Interviewer: Which two sequences are we starting from?

Designer: The target is an LSM domain protein from Eubacteriales, and the binder is a nanobody, numbered here sequentially along the chain.

Target sequence: MVNIWDFANSSIVKLRTIEGNEYKGKVVCVDDAEEDEEVTEDSITIDVKGKYIGFNQSEIEIIEEVK
Starting nanobody sequence: QVQLVESGGGLVQPGGSLRLSCAASGSISSIYAMGWYRQAPGKQRELVAHIFRRGGTDYADSVKGRFTISRDNAKNTVYLQMNSLKPEDTAVYYCNEWGGYRDSSLSIWIFEPISWGQGTQVTVSS

This is the structural model for those sequences.
């Protein structure tokens, strides 16, 4: 399991989900799991060409900072 | 989706300060993000600041160091503290709410704006 908190201060990341889909964007925030059932694990949100897309930590296969 | 009402706008001299408030009609504790946008006459609406559910913030470069977004969950209110105001900050300021939904086939969350306030005018002029 990746540790998305290593990327909380990153500018741009590339990541691939466990479904095999790849995304690249600016890191907006990293959130810890919410008390409510809606968000049950830590997640990272990135800005992909003006769209905010969020990823649960367990559903990220690979994440790396882009320089 | 909640209803949003902005307040705190007005006329202020350059270098002055204002604090905008955005009162929500319901709980904001589960709202993914709230933000402030602004629109000057003849321009497109632009991001000023976002505040995320867990406290993270994002600012437009033009306001970094001068504006601070914050929220009070007990009062269901988001604030924008605007310091060192400049004439180019003159605009109608809109509060908004972002909501998210799950796309389980792609294993992602998709976030989009879902409601806006009616706006409050800020005018910075000698």
């Amino acid at each position: 399991m990746v540790n998305i908190w290593d990327f909380a201060n990153s500018s741009i990341v590339k990541l691939r989900t466990i479904e095999g889909n790849e995304y690249k964007g600016k890191v907006v925030c990293v959130d810890d799991a919410e008390e409510d059932e809606e968000v049950t694990e830590d997640s990272i949100t990135i800005d992909v060409k003006g769209k905010y897309i969020g990823f649960n930590q367990s559903e990220i296969e690979i994440i790396e900072e882009v320089k | 989706q909640v209803q949003l009402v902005e307040s705190g706008g007005g006329l202020v001299q350059p270098g002055g300060s204002l604090r905008l408030s955005c009162a929500a009609s319901g709980s904001i504790s589960s709202i993914y993000a709230m933000g402030w946008y602004r629109q000057a006459p003849g321009k497109q609406r632009e991001l000023v600041a976002h505040i995320f559910r867990r406290g993270g913030t994002d600012y437009a470069d033009s306001v970094k160091g001068r504006f601070t977004i914050s929220r009070d969950n007990a009062k269901n209110t988001v604030y924008l503290q605007m310091n060192s105001l400049k004439p180019e900050d003159t605009a109608v300021y809109y509060c908004n709410e972002w909501g998210g939904y799950r796309d389980s086939s792609l294993s992602i969350w998709i976030f989009e704006p879902i409601s806006w306030g009616q706006g409050t005018q800020v005018t910075v002029s000698s």

Interviewer: Where does the nanobody sit on the target?

Designer: It covers a patch with two characters. One part is acidic: the target's D31, D32, E34 and E38, with E19 and E59 further along. The other is largely nonpolar: V28, C29, Y52, I53 and F55. In the nanobody's CDR2, F52 packs on V28, C29 and Y52, R54 pairs with D32, and D58 pairs with K26. In CDR3, R102 pairs with E59, I108 packs on Y23, I53 and F55, W109 meets E38, G54 and N56, and F111 lies on T45 and Y52. Both the structures and the binding effects discussed here come from computation; no experiment has tested them.

Interviewer: Take the mutant R54→K/F111→E. What happens when those CDR2 and CDR3 residues change together?

Designer: It is predicted to bind far worse, so the parent sequence stays. R54 had packed on the target's D31 and paired with D32, while F111 packed on T45 and Y52. The model settles on no reliable placement for the mutant, so its new contacts can't be read. One likely factor is E111, which puts a negative charge where an aromatic ring met Y52.

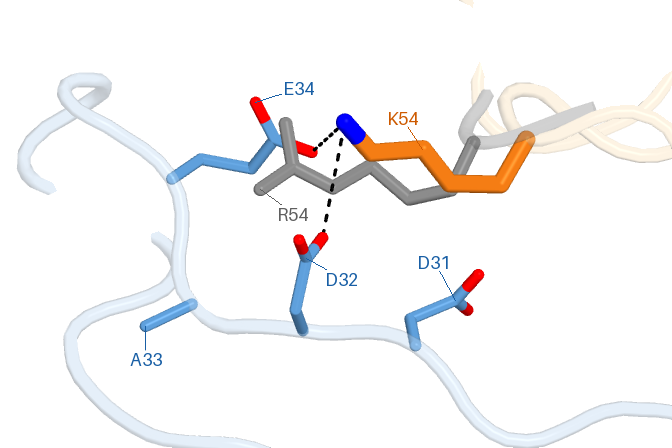
Old side chains are gray, new ones orange and target residues blue: R54→K, with the target's D31, D32, A33 and E34. Here and below, any dashes link polar atoms that lie close in one sampled model; the description keeps to bonds found in a majority of the models.

Interviewer: Next, three CDR3 swaps: W98→Y/S105→G/I108→Y. How does that mutant fare?

Designer: Predicted binding is much weaker, and none of the swaps is kept. In the parent sequence, W98 packs on the target's Y52, S105 just grazes E19, and I108 packs on Y23, I53 and F55. Again the modelled position is too uncertain to show what replaces those contacts. Tyrosine's extra bulk and polarity may suit I108's nonpolar setting poorly, but the three effects can't be separated.

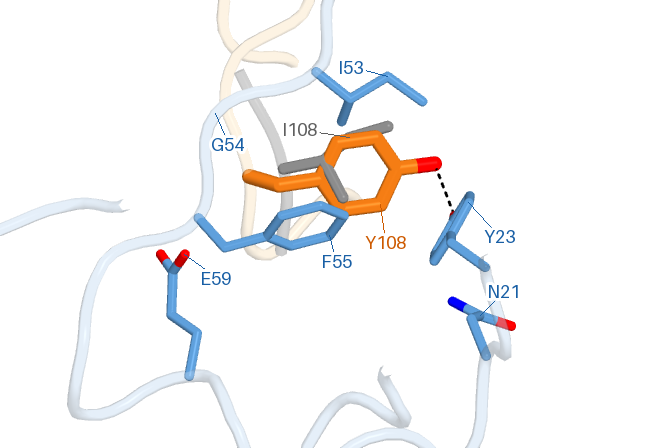
I108→Y, with the target's N21, Y23, I53, G54, F55 and E59.

Interviewer: What about F52→Y/R102→N, which adds a hydroxyl in CDR2 and removes a charge in CDR3?

Designer: This mutant is expected to reduce affinity sharply, so the parent sequence is unchanged. Y52 keeps its packing on the target's V28 but loses C29 and Y52. N102 makes no lasting contact, whereas R102 paired with E59. Elsewhere, H50 loses its hydrogen bond to the target's Y52, and W109 loses E38 and N56. Losing the charge pair with E59 probably contributes, since neutral asparagine can't replace it.

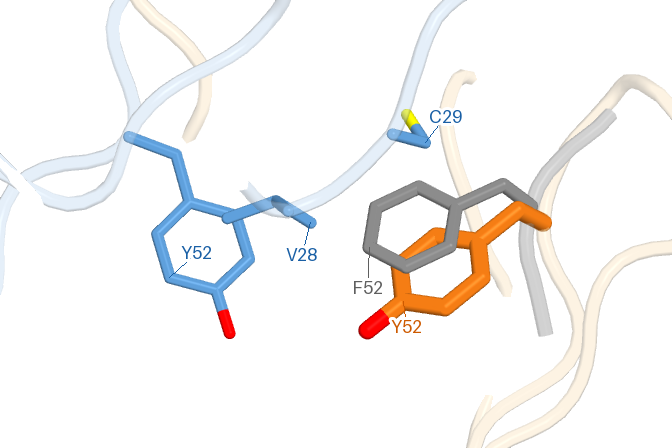
F52→Y, with the target's V28, C29 and Y52.

Interviewer: R54→S/F111→T makes both side chains smaller. Does the interface tolerate that?

Designer: Not well: the mutant is predicted to impair binding, and neither swap is carried forward. S54 still packs on the target's D31 and hydrogen-bonds to it, but the charge pair with D32 is gone. T111 keeps the backbone pairing with Y52 and packs there, without reaching T45. W109 also loses its packing on E38. The smaller, uncharged S54 probably gives up useful attraction to the acidic loop.

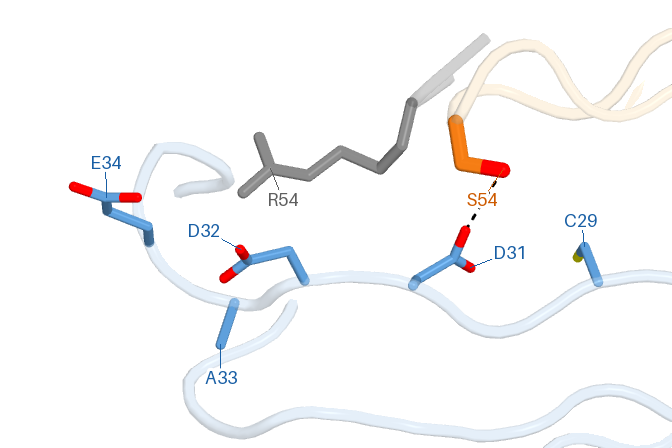
R54→S, with the target's C29, D31, D32, A33 and E34.

Interviewer: Staying in CDR2, what does F52→Y/R53→L do?

Designer: Predicted binding is weaker, and the parent sequence stands. Y52 now only brushes the target's V28, while L53 drops the light contacts R53 made with D31, D32, E34 and V39. R54 gains a charge pair with D31, but Y32 loses its packing on T45 and H50 its hydrogen bond to Y52. Leucine is probably a poor match for such acidic surroundings, though Y52 changes at the same time.

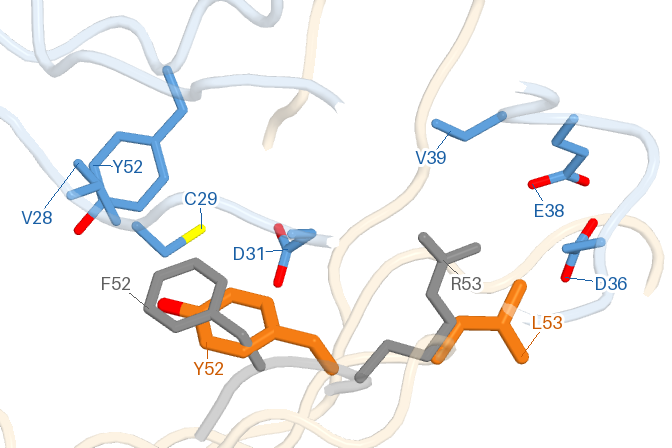
F52→Y/R53→L, with the target's V28, C29, D31, D36, E38, V39 and Y52.

Interviewer: D58→Y/R102→L removes two charged side chains. What is the effect?

Designer: It is predicted to diminish binding severely, so both charges stay. D58 paired with the target's K26 and R102 with E59; neither tyrosine nor leucine can form such a pair. That loss is the likely reason, although the mutant's modelled placement is too unsure to reveal any new contacts.

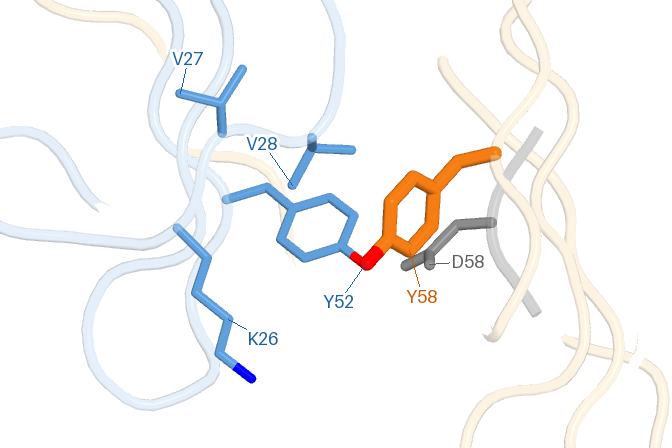
D58→Y, with the target's K26, V27, V28 and Y52.

Interviewer: And R54→G/I108→G/F111→M, with two glycines and a methionine?

Designer: This mutant is predicted to bind far worse, and nothing is kept. G54 and G108 make only glancing contact with the target, while M111 retains F111's packing on T45 and Y52 and its backbone pairing with Y52. The whole nanobody shifts: D58 now packs on V28 and S107 hydrogen-bonds to T17, but W109 loses E38 and N56. The likeliest cost is the loss of two side chains, one charged and one nonpolar.

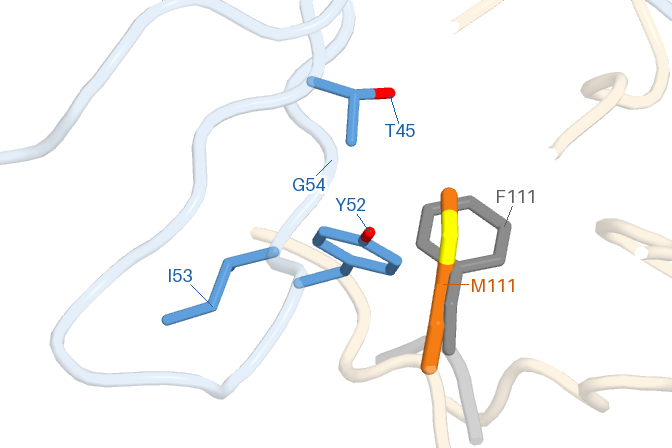
F111→M, with the target's T45, Y52, I53 and G54.

Interviewer: How about S30→A/F52→E/I108→G?

Designer: It is expected to reduce affinity greatly, leaving the parent sequence in place. S30 only touched the target's E38 lightly, whereas F52 and I108 both packed on nonpolar surface. The model finds no dependable arrangement for the replacements. A charged E52 and a bare G108 probably both suit those nonpolar neighbours poorly.

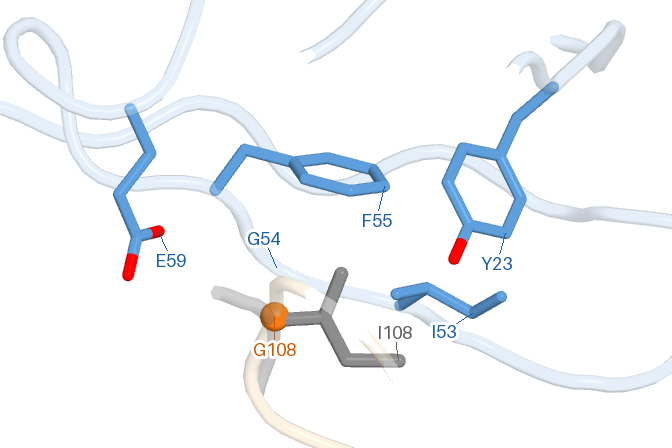
I108→G, with the target's Y23, I53, G54, F55 and E59.

Interviewer: G100→R/S107→R adds two positive charges to CDR3. Does that help or hurt?

Designer: It is predicted to improve binding, so R100 and R107 join the parent sequence. S107 hydrogen-bonded to the target's E19 and packed on E59; R107 pairs with E19 and packs on I18, E19 and E59. R100 gains a hydrogen bond to S43. In exchange, Y32 loses T45 and W98 loses Y52. The added charge attraction to E19 plausibly helps, but R100's share is unknown.

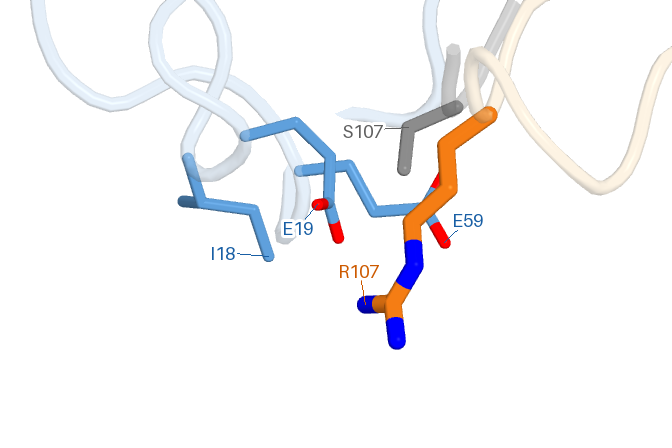
S107→R, with the target's I18, E19 and E59.

Interviewer: On that new parent sequence, what does W98→Q/W109→Y do?

Designer: Predicted binding is essentially unchanged, so the swaps are not adopted. Position 98 has no lasting contact before or after. Y109 keeps W109's backbone pairing with the target's G54, its hydrogen bond to N56 and its packing on both, losing only V39. Tyrosine, still aromatic and able to hydrogen-bond, seems an adequate stand-in here.

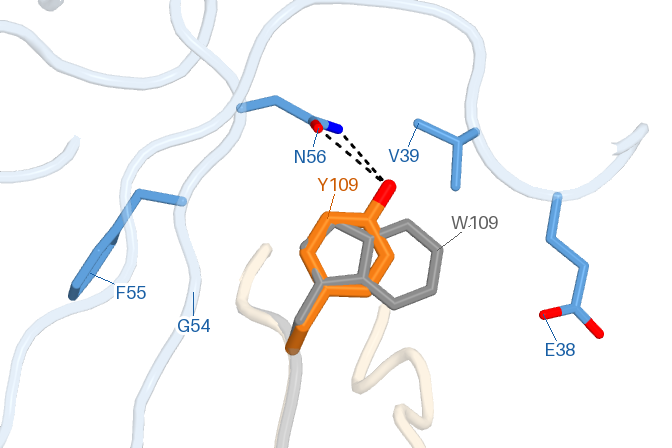
W109→Y, with the target's E38, V39, G54, F55 and N56.

Interviewer: I110→L/F111→W keeps both side chains largely nonpolar. Any difference?

Designer: Hardly any: the mutant is predicted to bind about as well, and the parent sequence is retained. L110 skims the target's Y52 just as I110 did. W111 keeps the packing on T45 and Y52 and the backbone pairing with Y52, and adds I53. Position 111 apparently has room for a larger aromatic ring, but the extra contact brings no clear predicted gain.

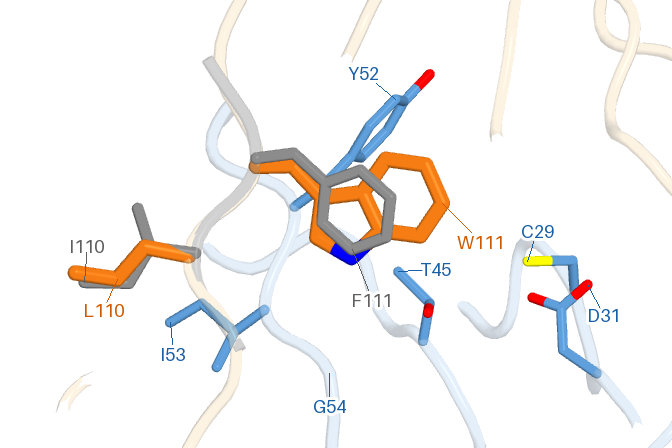
I110→L/F111→W, with the target's C29, D31, T45, Y52, I53 and G54.

Interviewer: Back to CDR2 with F52→N/R53→L. What changes?

Designer: This mutant is predicted to impair binding, so F52 and R53 remain. N52 hydrogen-bonds to the target's D31 but gives up all of F52's packing on V28, C29 and Y52. L53 loses the charge pair with E34, which R54 takes over. W98 also regains Y52, while H50 loses its hydrogen bond there. Small, polar asparagine probably can't make up for the lost nonpolar packing.

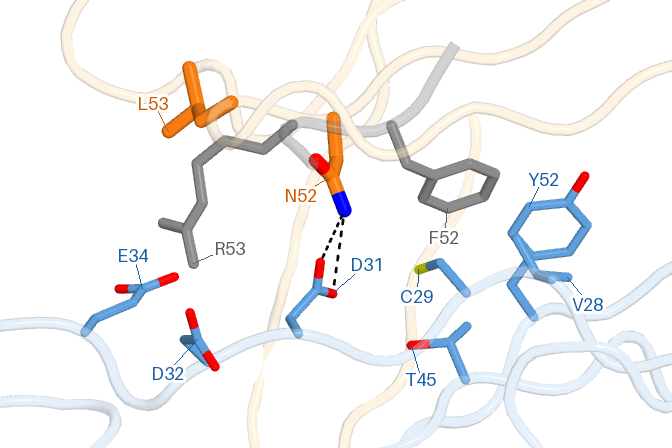
F52→N/R53→L, with the target's V28, C29, D31, D32, E34, T45 and Y52.

Interviewer: A33→V/W109→Y/F111→Y spans CDR1 and CDR3. Where does it land?

Designer: Predicted binding is stronger, and all three swaps enter the parent sequence. V33 makes no lasting target contact. Y109 keeps its partners G54 and N56, and Y111 hydrogen-bonds to the target's T45 while packing on T45, Y52 and I53. R54 also gains packing and a charge pair with E34. Y111's added polar contact may help, but the gain belongs to the combination.

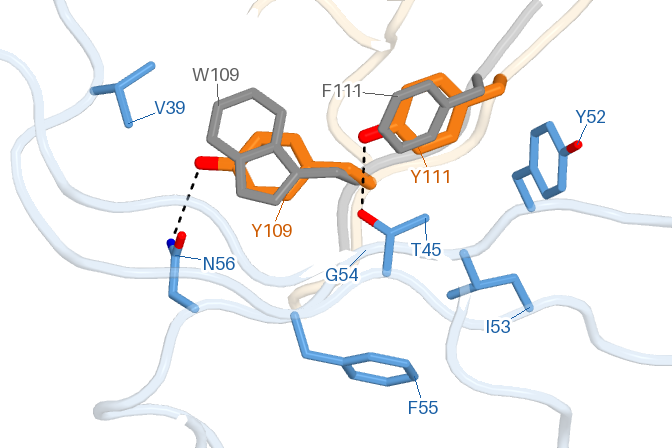
W109→Y/F111→Y, with the target's V39, T45, Y52, I53, G54, F55 and N56.

Interviewer: From there, consider G56→A/W98→Q. Is so small a CDR2 swap noticeable?

Designer: Together with Q98, yes: the mutant is predicted to boost binding, and both swaps are carried forward. A56 packs on the target's C29, which G56 only grazed. Q98 barely meets Y52, where W98 had packed, and Y111 loses its contacts with T45. Alanine's small nonpolar side chain may fit well against C29, though the two swaps aren't tested apart.

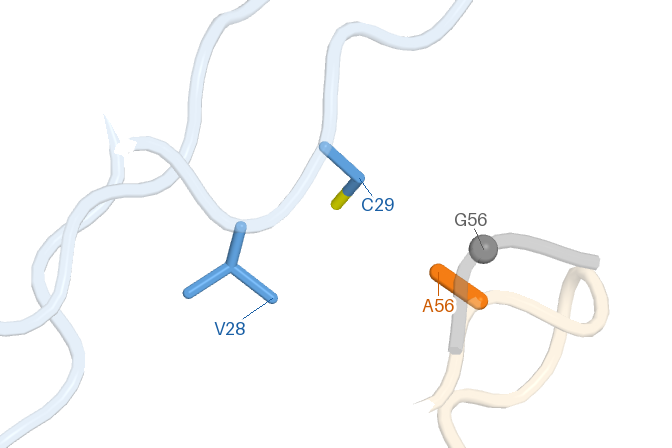
G56→A, with the target's V28 and C29.

Interviewer: What about R53→K/S104→D, one charge kept and one added?

Designer: The predictions show no meaningful change, so the parent sequence holds. K53 loses R53's charge pair with the target's E34, and D104 touches nothing, as S104 did. Y111 regains packing on T45, which might offset the loss.

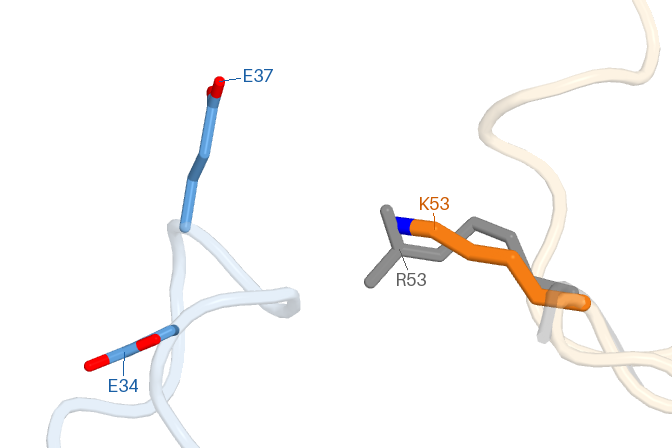
R53→K, with the target's E34 and E37.

Interviewer: And R107→K/I108→R, side by side in CDR3?

Designer: It is expected to reduce affinity drastically, so R107 and I108 stay. K107 packs only on the target's E19, losing the charge pair there and the packing on I18 and E59. R108 still packs on Y23, I53 and F55 and hydrogen-bonds to Y23. Its contacts look sound, yet a charge amid those largely nonpolar neighbours is probably costly.

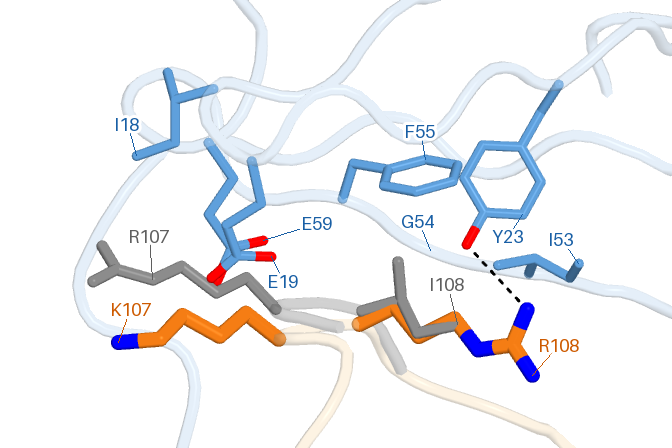
R107→K/I108→R, with the target's I18, E19, Y23, I53, G54, F55 and E59.

Interviewer: V33→I/F52→Y/R102→K looks conservative. Is it?

Designer: Not in its predicted effect: binding is much weaker, and the parent sequence is kept. I33 gains packing on the target's Y52, and Y52 in the nanobody still packs on V28, C29 and the target's Y52. But K102 loses the pairing with E59, and R107 loses I18. The missing charge pair is a likely contributor, even though lysine is also positive.

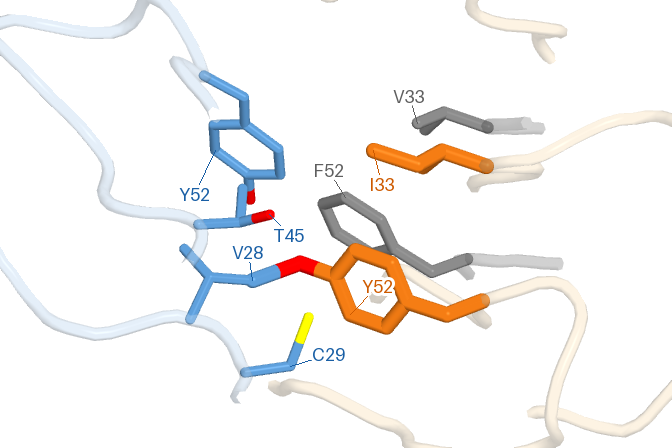
V33→I/F52→Y, with the target's V28, C29, T45 and Y52.

Interviewer: How does R54→K/R100→D compare?

Designer: It is predicted to bind worse, so both arginines remain. K54 keeps the hydrogen bond to the backbone of the target's D32 but swaps its charge pair with E34 for packing on E35. R53 loses its own pair with E34, while Y32 gains a hydrogen bond to D31. D100 loses R100's faint contact with E38 and V39; a negative charge is probably unwelcome near this acidic surface.

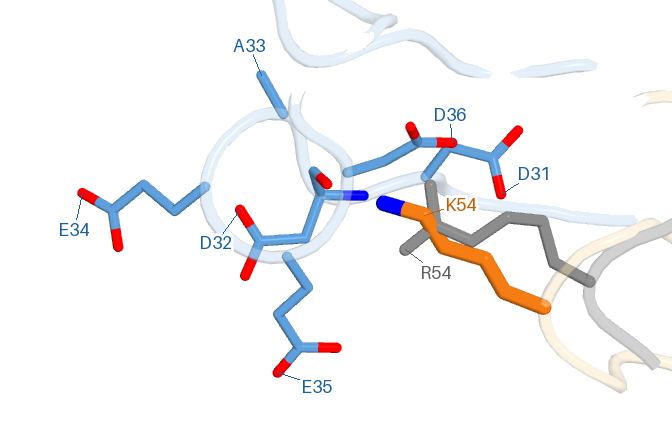
R54→K, with the target's D31, D32, A33, E34, E35 and D36.

Interviewer: And S29→A/R53→K?

Designer: Predicted binding stays about level, so neither swap is adopted. Position 29 makes no lasting contact either way. K53 loses the pair with the target's E34 and only grazes E37, while Y111 regains packing on T45. Lysine seems tolerated at 53, perhaps because it keeps the positive charge.

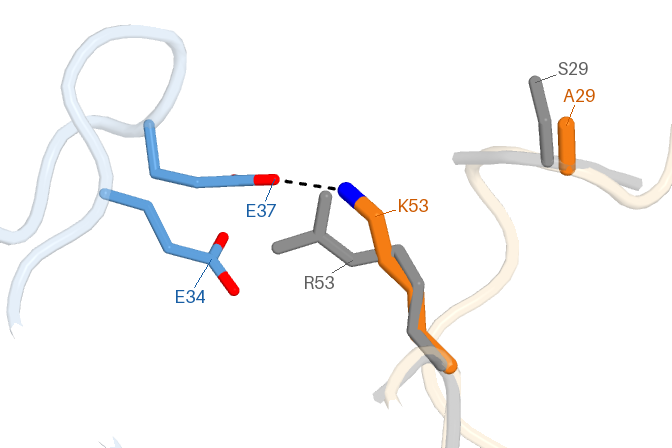
R53→K/S29→A, with the target's E34 and E37.

Interviewer: Which sequence comes out on top overall?

Designer: The one carrying V33, A56, Q98, R100, R107, Y109 and Y111. It is predicted to bind far better than the starting nanobody.

Final nanobody sequence: QVQLVESGGGLVQPGGSLRLSCAASGSISSIYVMGWYRQAPGKQRELVAHIFRRGATDYADSVKGRFTISRDNAKNTVYLQMNSLKPEDTAVYYCNEQGRYRDSSLRIYIYEPISWGQGTQVTVSS

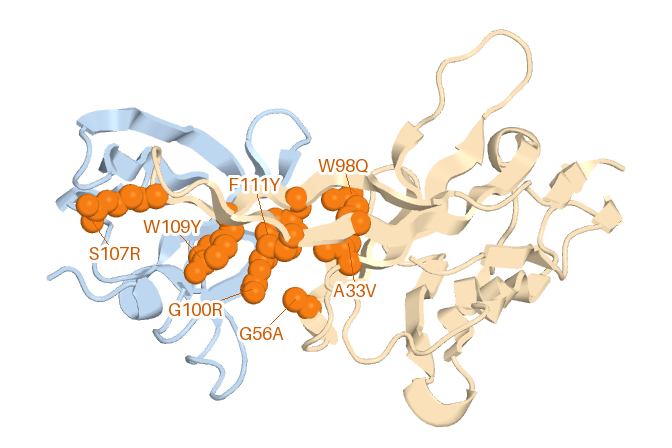
The whole final complex, with the target pale blue, the nanobody pale orange and the side chains that differ from the start as orange spheres.

Interviewer: So what does this target want from a binder?

Designer: The predictions favor a nonpolar core framed by well-placed charges. Position 52 should stay phenylalanine, against the target's V28 and Y52: every mutant with tyrosine, asparagine or glutamate there does worse. Position 108 should stay isoleucine, against Y23, I53 and F55; tyrosine, glycine and arginine all appear in much weaker mutants. An aromatic residue suits 111, beside Y52, and tyrosine works at 109, by G54 and N56. Alanine at 56 is a promising small contact with C29.

For charge, keep arginine at 102 for E59, at 107 for E19 and at 54 for the acidic loop. Lysine is no safe substitute at those three positions, though it is tolerated at 53, where leucine is not favored. Aspartate at 58 faces K26 and is worth keeping.

Avoid acidic side chains at 52, 100 and 111, and don't trust a contact list alone, since R108 keeps its neighbours and still fares badly. Every mutant here combines swaps, so these are leanings about positions, not proven single effects.